# Side-chain replacements in a nanobody directed at NAD(P)H-quinone oxidoreductase subunit O

The starting design was a 124-residue nanobody (VHH), modelled with all three CDR loops against NAD(P)H-quinone oxidoreductase subunit O from *Acaryochloris marina*. All structures and binding effects described here were computed, and none was measured.

Target sequence: MAVKKGSLVRIVPEKFENSVEAKASDRRLPPYVFEGTGEVLEIKGDYAQIQFRVPVPTVWLRVDQLEAA

Starting design: EVQLVESGGGLVQPGGSLTLSCAASGFSVDDYHMAWYRQAPGKKRELVAGILFFGLTRYMDSVKGRFTISRDNAKNSVYLQMNSLRAEDTAVYYCATDFKGSAEAFWGGDFDLWGQGTLVTVSS

Modelled complex:
Amino acid sequence: MAVKKGSLVRIVPEKFENSVEAKASDRRLPPYVFEGTGEVLEIKGDYAQIQFRVPVPTVWLRVDQLEAA
Amino acid sequence: EVQLVESGGGLVQPGGSLTLSCAASGFSVDDYHMAWYRQAPGKKRELVAGILFFGLTRYMDSVKGRFTISRDNAKNSVYLQMNSLRAEDTAVYYCATDFKGSAEAFWGGDFDLWGQGTLVTVSS
Repeated sequence: MAVKKGSLVRIVPEKFENSVEAKASDRRLPPYVFEGTGEVLEIKGDYAQIQFRVPVPTVWLRVDQLEAA
Repeated sequence: EVQLVESGGGLVQPGGSLTLSCAASGFSVDDYHMAWYRQAPGKKRELVAGILFFGLTRYMDSVKGRFTISRDNAKNSVYLQMNSLRAEDTAVYYCATDFKGSAEAFWGGDFDLWGQGTLVTVSS
């Protein structure tokens, strides 16, 4: 299924772990990104803005690291 | 008409500091990926620091802790604060913008718009 605005998604951990972002960054993603699903609020370029079910800030993630939940 | 203009380059001693500026025209620096690249003589252009459209910053390993990228929407500019400069930091520094929001452009240097460059020389 295509990831689009309104989709429920989860991150694919191995796609993130092998990415240039993970290897080049000092920043670690918050644990809740890996533990649950979120809703796509917006897509811009290669990135999607994800709102998780807990009251936390949204996170921008690469669309190619997400899968439909 | 979109344009990027770099300034602030010059000659500095090792251990010194410089601030590079990149003034943008025709678009807002807050809306797009912005980056600083550098190219030393005989070498490939390499990413130094970038700021993604959603505010996340990235740095190459050799400059982490020494360089800081920032942006100022009121002046529509992007800055590179360079501290603890070393001889190997000598290069022409380029500002670049990616309008596509492409992850591959950010890391691969396939940006849509480039400035003319500003020379930084670190020498005793």

Numbering is sequential along each chain, not by an antibody scheme. Residues belong to the binder unless labelled as the target's.

The nanobody covered two patches. On the first, formed by strands and a loop, F53 and F54 of CDR2 lay against target Y47 and W60, with F53 also reaching target K44. H33, L52 and A103 gathered around target Y47. The backbones of G101 and A103 hydrogen-bonded to target D46, and that of D31 to target K44.

The second patch comprised a helix and the loop after it. There, W107 of CDR3 rested on target V20 and A24, R58 met target S25, and framework K64 formed a salt bridge with target D26.

Each candidate was made from, and compared with, the best design so far, termed the baseline.

## A103->V

The CDR3 replacement A103->V was predicted to be neutral. Valine kept the backbone hydrogen bond to target D46 and the contacts with target Y47 and R62, while pressing more closely on the aspartate. Elsewhere, L56 displaced R58 at target S25 and W107 reached target E21, but the K64 salt bridge was lost. The extra bulk brought no net benefit, and alanine was retained.

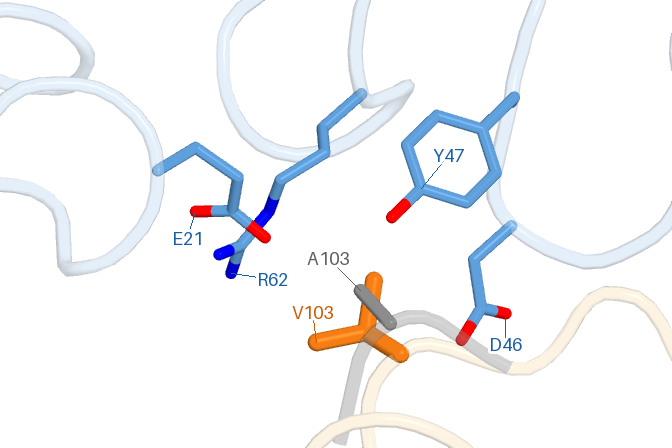
A103->V, with the old side chain in gray, the new one in orange, and target E21, D46, Y47 and R62 in blue. The close-ups each come from a single predicted structure, whose polar contacts are dashed; the discussion ignores those that don't recur across predictions.

## F53->Q

Predicted affinity fell sharply with F53->Q in CDR2. Phenylalanine had spanned target K44, Y47 and W60, whereas the glutamine candidate could not be placed reliably. Two aromatic rings and the aliphatic stem of a lysine offer a largely nonpolar surface, which a flexible amide probably covered poorly.

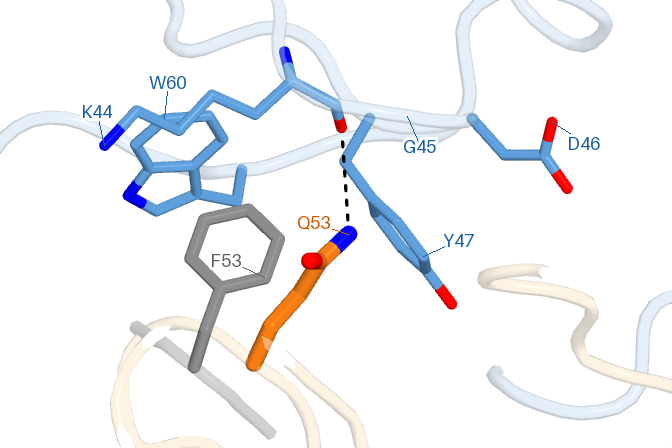
F53->Q beside target K44, G45, D46, Y47 and W60.

## L56->D

The candidate carrying L56->D in CDR2 ranked slightly better and became the baseline. Leucine had only grazed target R27, and aspartate found no lasting partner. Its neighbours changed more: T57 gained a hydrogen bond to target D26, while Y59 settled against that residue and formed a main-chain hydrogen bond with target A24. K64 lost its salt bridge. Removing leucine may have let this stretch sit more favorably along the target.

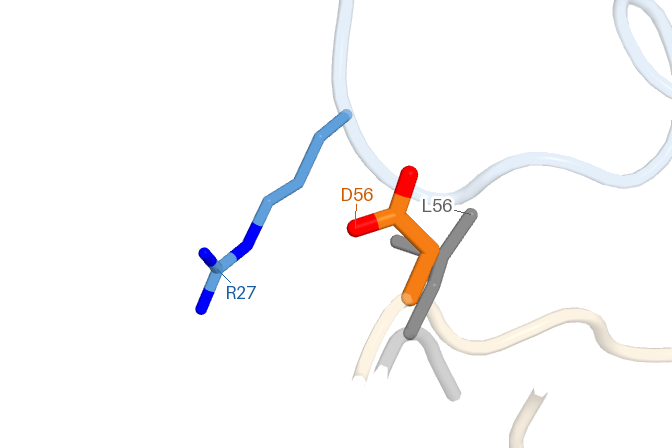
L56->D shown with target R27.

## H33->N

In CDR1, H33->N improved predicted binding and was carried forward. Histidine had leaned on target Y47, which asparagine only brushed, and no other contact changed. The contacts alone did not explain the gain, although a smaller side chain may have eased crowding beside the tyrosine.

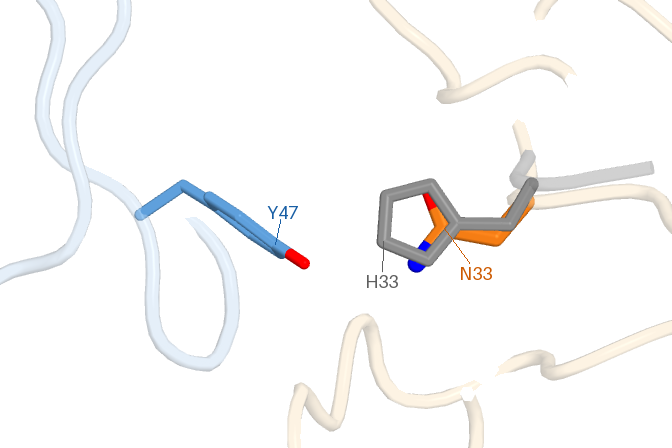
H33->N next to target Y47.

## L52->I

L52->I, in CDR2, was predicted to be deleterious and was not kept. Isoleucine lay against target Y47, which leucine only skimmed in this baseline. R58 gained a salt bridge to target E21 and a hydrogen bond to target S25, and E104 paired with target R62. However, W107 lost both its hydrogen bond and its packing with target E21. The branched side chain may have shifted the interface, with the new polar pairs failing to compensate.

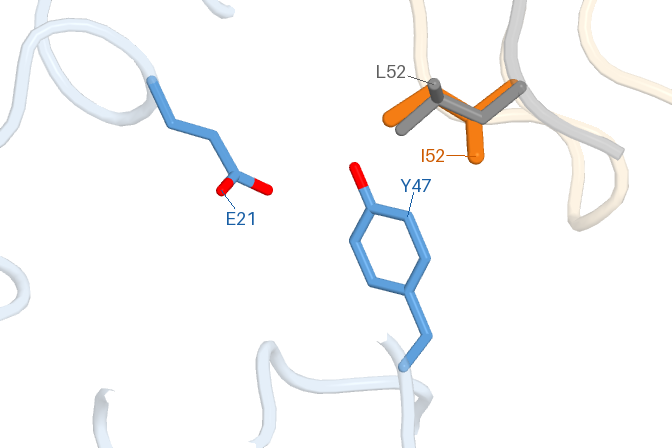
L52->I with target E21 and Y47.

## D110->G

Predicted binding was essentially unchanged by D110->G in CDR3, and the baseline stood. Neither residue engaged the target consistently, suggesting that this side chain and its charge mattered little to the interface.

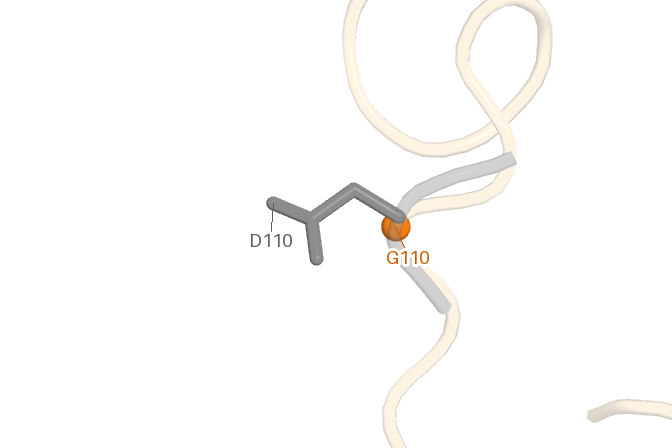
D110->G, with no target residue near enough to be drawn.

## R58->M

With R58->M in CDR2, predicted affinity fell, so arginine stayed. Arginine had lain along target A24 and S25, whereas methionine met target E21 and A24. T57 gained a main-chain hydrogen bond with target D26, and A103 lost its packing against target D46. A positive, polar side chain plausibly suited this area, flanked by acidic target residues, better than a hydrophobic one.

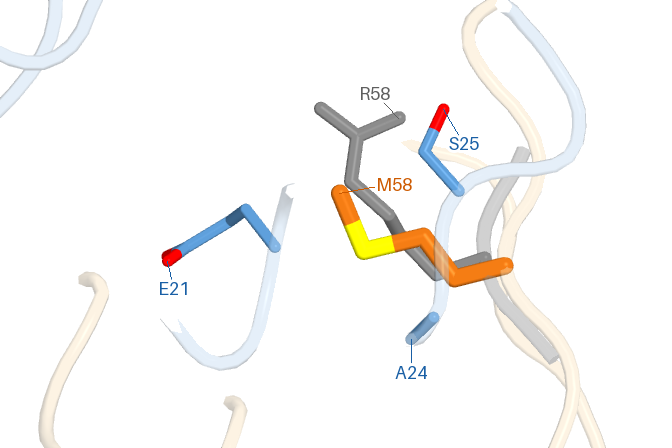
R58->M alongside target E21, A24 and S25.

## T57->E

The CDR2 candidate T57->E ranked worse than the baseline. Threonine had hydrogen-bonded to target D26, while glutamate made only glancing contact with target S25. R58 left target A24 and S25 and approached the like-charged target R27, and Y59 lost its main-chain bond. New K64 contacts with target A24 and S25 did not make up the difference. Exchanging a hydroxyl for a negative charge near an aspartate probably pushed the segment out of place.

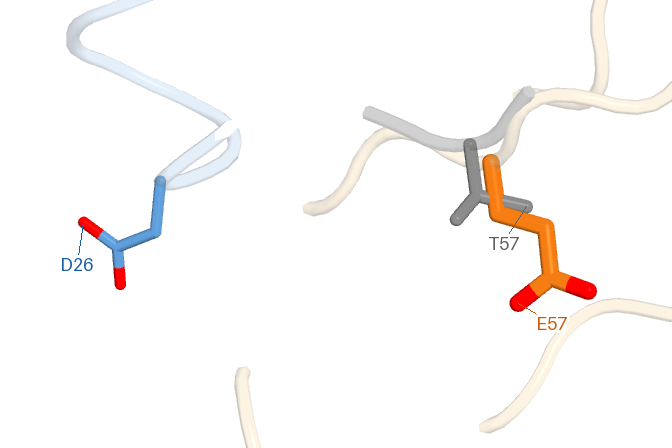
T57->E shown with target D26.

## S102->H

S102->H in CDR3 greatly reduced predicted binding. Serine had made only marginal contact with target D46, yet with histidine no dependable binding arrangement emerged. The position lay between G101 and A103, whose backbones both bonded to target D46, so a ring may have been too large for this closely held segment.

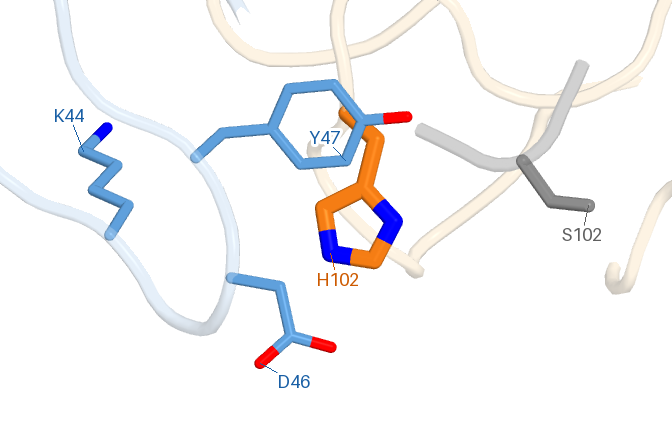
S102->H near target K44, D46 and Y47, with the old binder superimposed on the new pose.

## G101->Y

Predicted affinity rose with G101->Y in CDR3, and this candidate became the baseline. Tyrosine preserved the main-chain hydrogen bond with target D46 and added contact with target K44, which lost its bond to the D31 backbone. An aromatic ring can lie along a lysine's aliphatic stem and interact favorably with its charge, and this likely outweighed the lost bond.

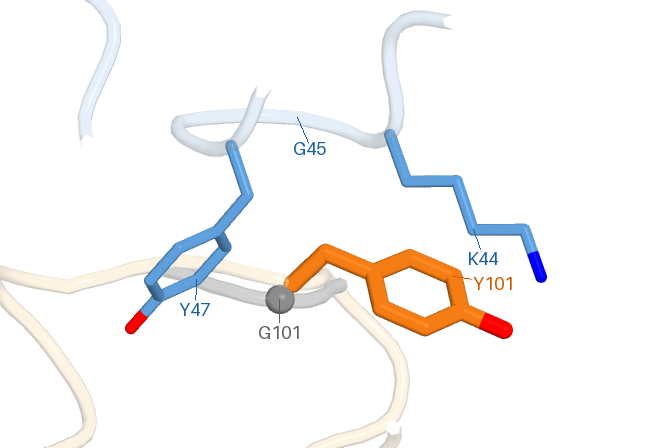
G101->Y beside target K44, G45 and Y47.

## W107->G

The CDR3 replacement W107->G was predicted to be strongly deleterious. Tryptophan had covered V20, E21 and A24 on the target helix and hydrogen-bonded to the glutamate. With glycine, the nanobody's position became uncertain. The indole appeared to act as an anchor, supplying both a broad nonpolar face and a hydrogen-bond donor.

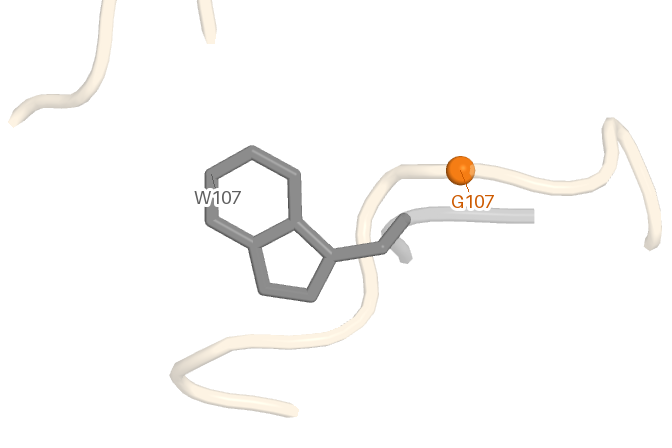
W107->G, with the old binder overlaid on the new pose and no target residue drawn.

## F54->Y

F54->Y in CDR2 ranked about level with the baseline and was not adopted. Either ring rested on target Y47 and W60. N33 gained a hydrogen bond to target Y47, while K64 lost one to the backbone of target S25. The ring seemed to be the useful feature, with the hydroxyl merely tolerated.

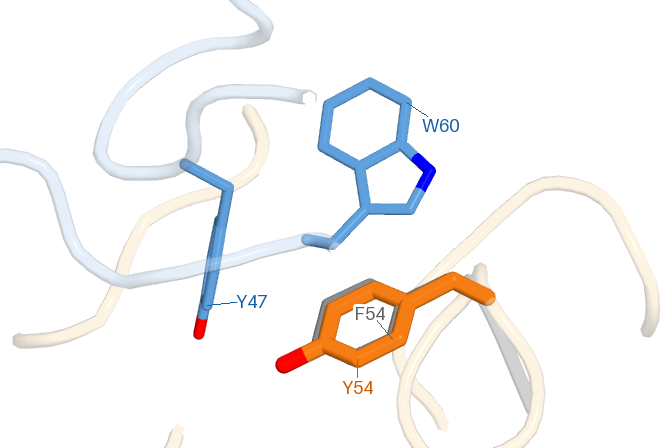
F54->Y with target Y47 and W60.

## Y101->R

Y101->R in CDR3 caused a large fall in predicted affinity. Tyrosine had lain against target K44 while bonding through its backbone to target D46, but the arginine candidate had no well-defined placement. Repulsion from the lysine was a plausible cause. Loss of the ring alone seemed insufficient, because glycine had supported a bound model here.

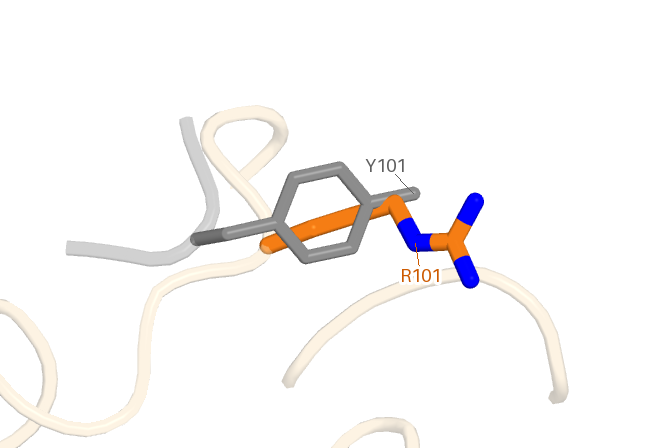
Y101->R, with the old binder superimposed on the new pose and no target residue drawn.

## Y59->W

The candidate with Y59->W in CDR2 ranked far worse. Tyrosine had contacted target D26 and shared a main-chain hydrogen bond with target A24, whereas tryptophan directed both its packing and its backbone bond to target S25. T57 exchanged its bond to target D26 for one to target S25, R58 moved onto target D26, and D56 came near that same negative charge. The larger ring apparently forced the segment out of register.

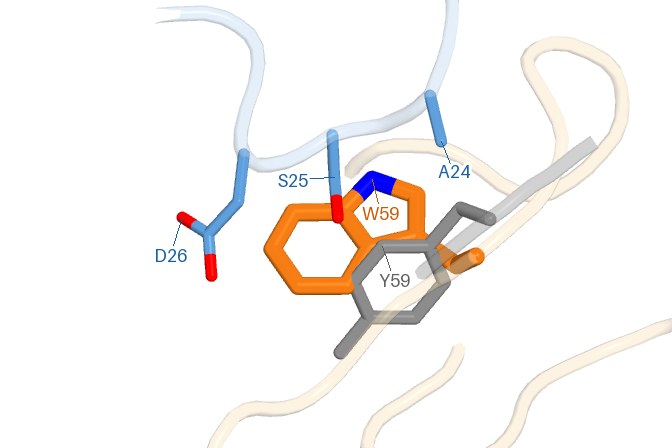
Y59->W alongside target A24, S25 and D26.

## D56->L

Predicted binding was greatly reduced by D56->L, which restored the starting CDR2 residue. Neither side chain held a persistent target contact. Nevertheless, the bonds from T57 to target D26 and from Y59 to target A24 disappeared, and R58 left target S25. K64 bonded to the backbone of target A24 but approached the positive target R27. This supported an indirect effect of leucine on its neighbours, although the penalty was much larger than the earlier gain from removing it.

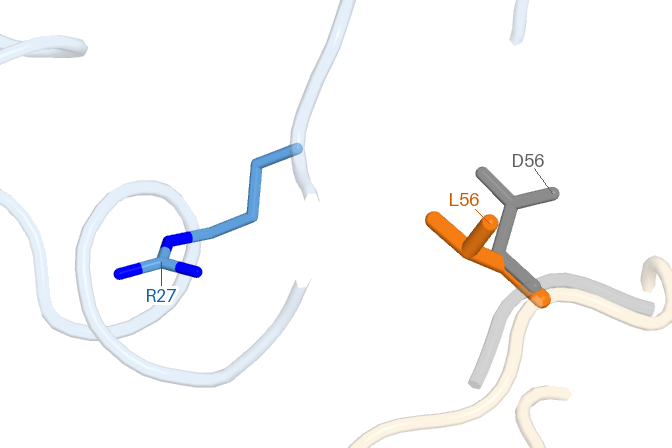
D56->L shown with target R27.

## D56->G

At the same position, D56->G was predicted to be neutral, and aspartate was retained. Glycine likewise had no regular target partner, and only the bond from K64 to the backbone of target S25 was lost. Since glycine served about as well, the advantage of aspartate probably came from the absence of leucine more than from its charge.

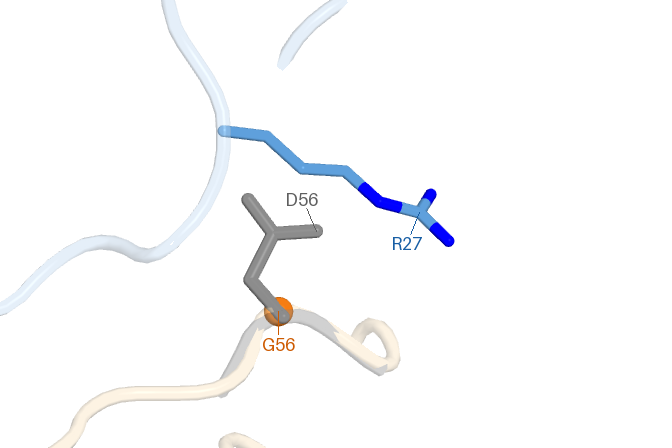
D56->G shown with target R27.

## N33->W

Predicted affinity fell steeply with N33->W in CDR1. Tryptophan pressed against target Y47, which asparagine had scarcely reached. L52 also closed on that tyrosine, and D56 met target R27. Meanwhile, T57 traded its bond to target D26 for a backbone bond to target S25, R58 left target A24, and Y59 left target D26. Bulk here may have tilted the binder, consistent with asparagine also outranking histidine.

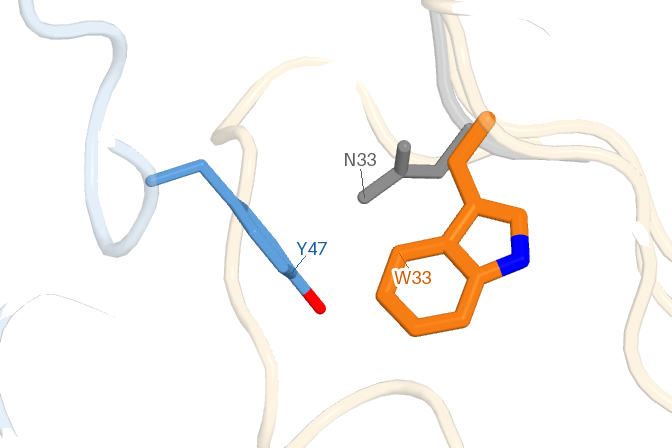
N33->W next to target Y47.

## Y59->I

In CDR2, Y59->I was predicted to be highly deleterious. Tyrosine had rested on target D26 with its backbone bonded to target A24, whereas isoleucine gave no trustworthy model of the complex. Together with the tryptophan result, this suggested that the site depended on the size and shape of tyrosine, and that hydrophobic bulk was no substitute.

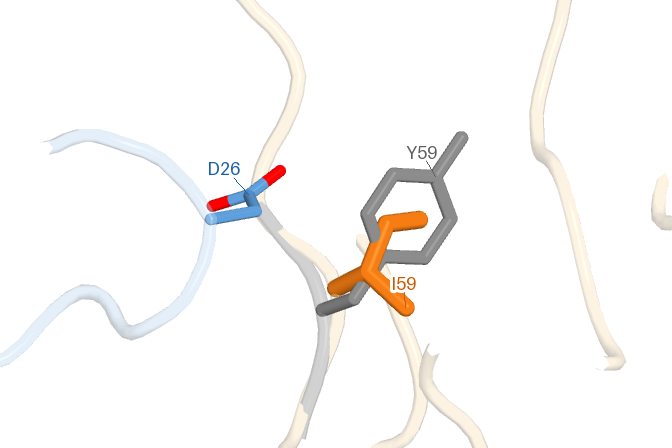
Y59->I near target D26, with the old binder overlaid on the new pose.

## H33->N + L56->D + G101->Y

The best design overall carried H33->N + L56->D + G101->Y. It ranked far better than the starting design, and its interface was predicted with confidence.

Final design: EVQLVESGGGLVQPGGSLTLSCAASGFSVDDYNMAWYRQAPGKKRELVAGILFFGDTRYMDSVKGRFTISRDNAKNSVYLQMNSLRAEDTAVYYCATDFKYSAEAFWGGDFDLWGQGTLVTVSS

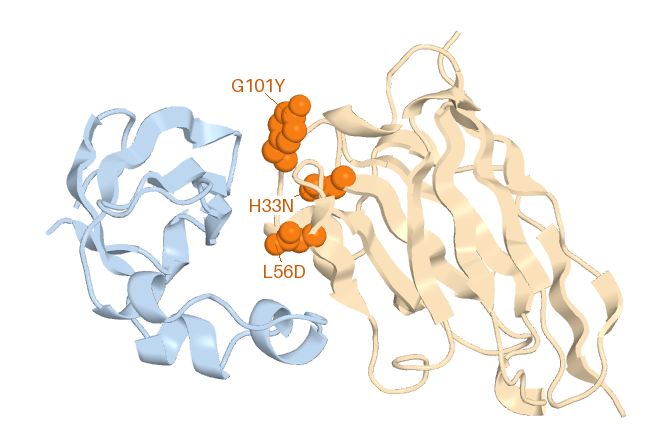
The whole final complex, with the target in pale blue, the binder in pale orange, and the side chains from H33->N + L56->D + G101->Y as orange spheres.

## What the predictions favored

On the strand patch, the predictions favored aromatic side chains: F53 across target K44, Y47 and W60, phenylalanine or tyrosine at binder position 54, and Y101 against target K44. The backbones of Y101 and A103 held target D46, with a small serine preferred over histidine between them. Valine was tolerated at position 103, as was glycine at the noncontacting position 110.

On the helix and its adjoining loop, they favored W107 over target V20, E21 and A24, together with a closely aligned CDR2 segment. That segment used the hydroxyl of T57 at target D26, the long, positive R58 along target A24 and S25, and Y59 with its ring on target D26 and its backbone bonded to target A24. Framework K64 added hydrogen bonds to the backbone of target K23 and S25.

The predictions argued against removing the rings at binder positions 53 and 107, and against bulky rings at 33 or 102. They also disfavored isoleucine at 52, leucine at 56, glutamate at 57, methionine at 58, tryptophan or isoleucine at 59, and arginine at 101. Closer local contact did not ensure a better ranking, particularly when it came with a disturbance of W107 or of the segment from T57 to Y59.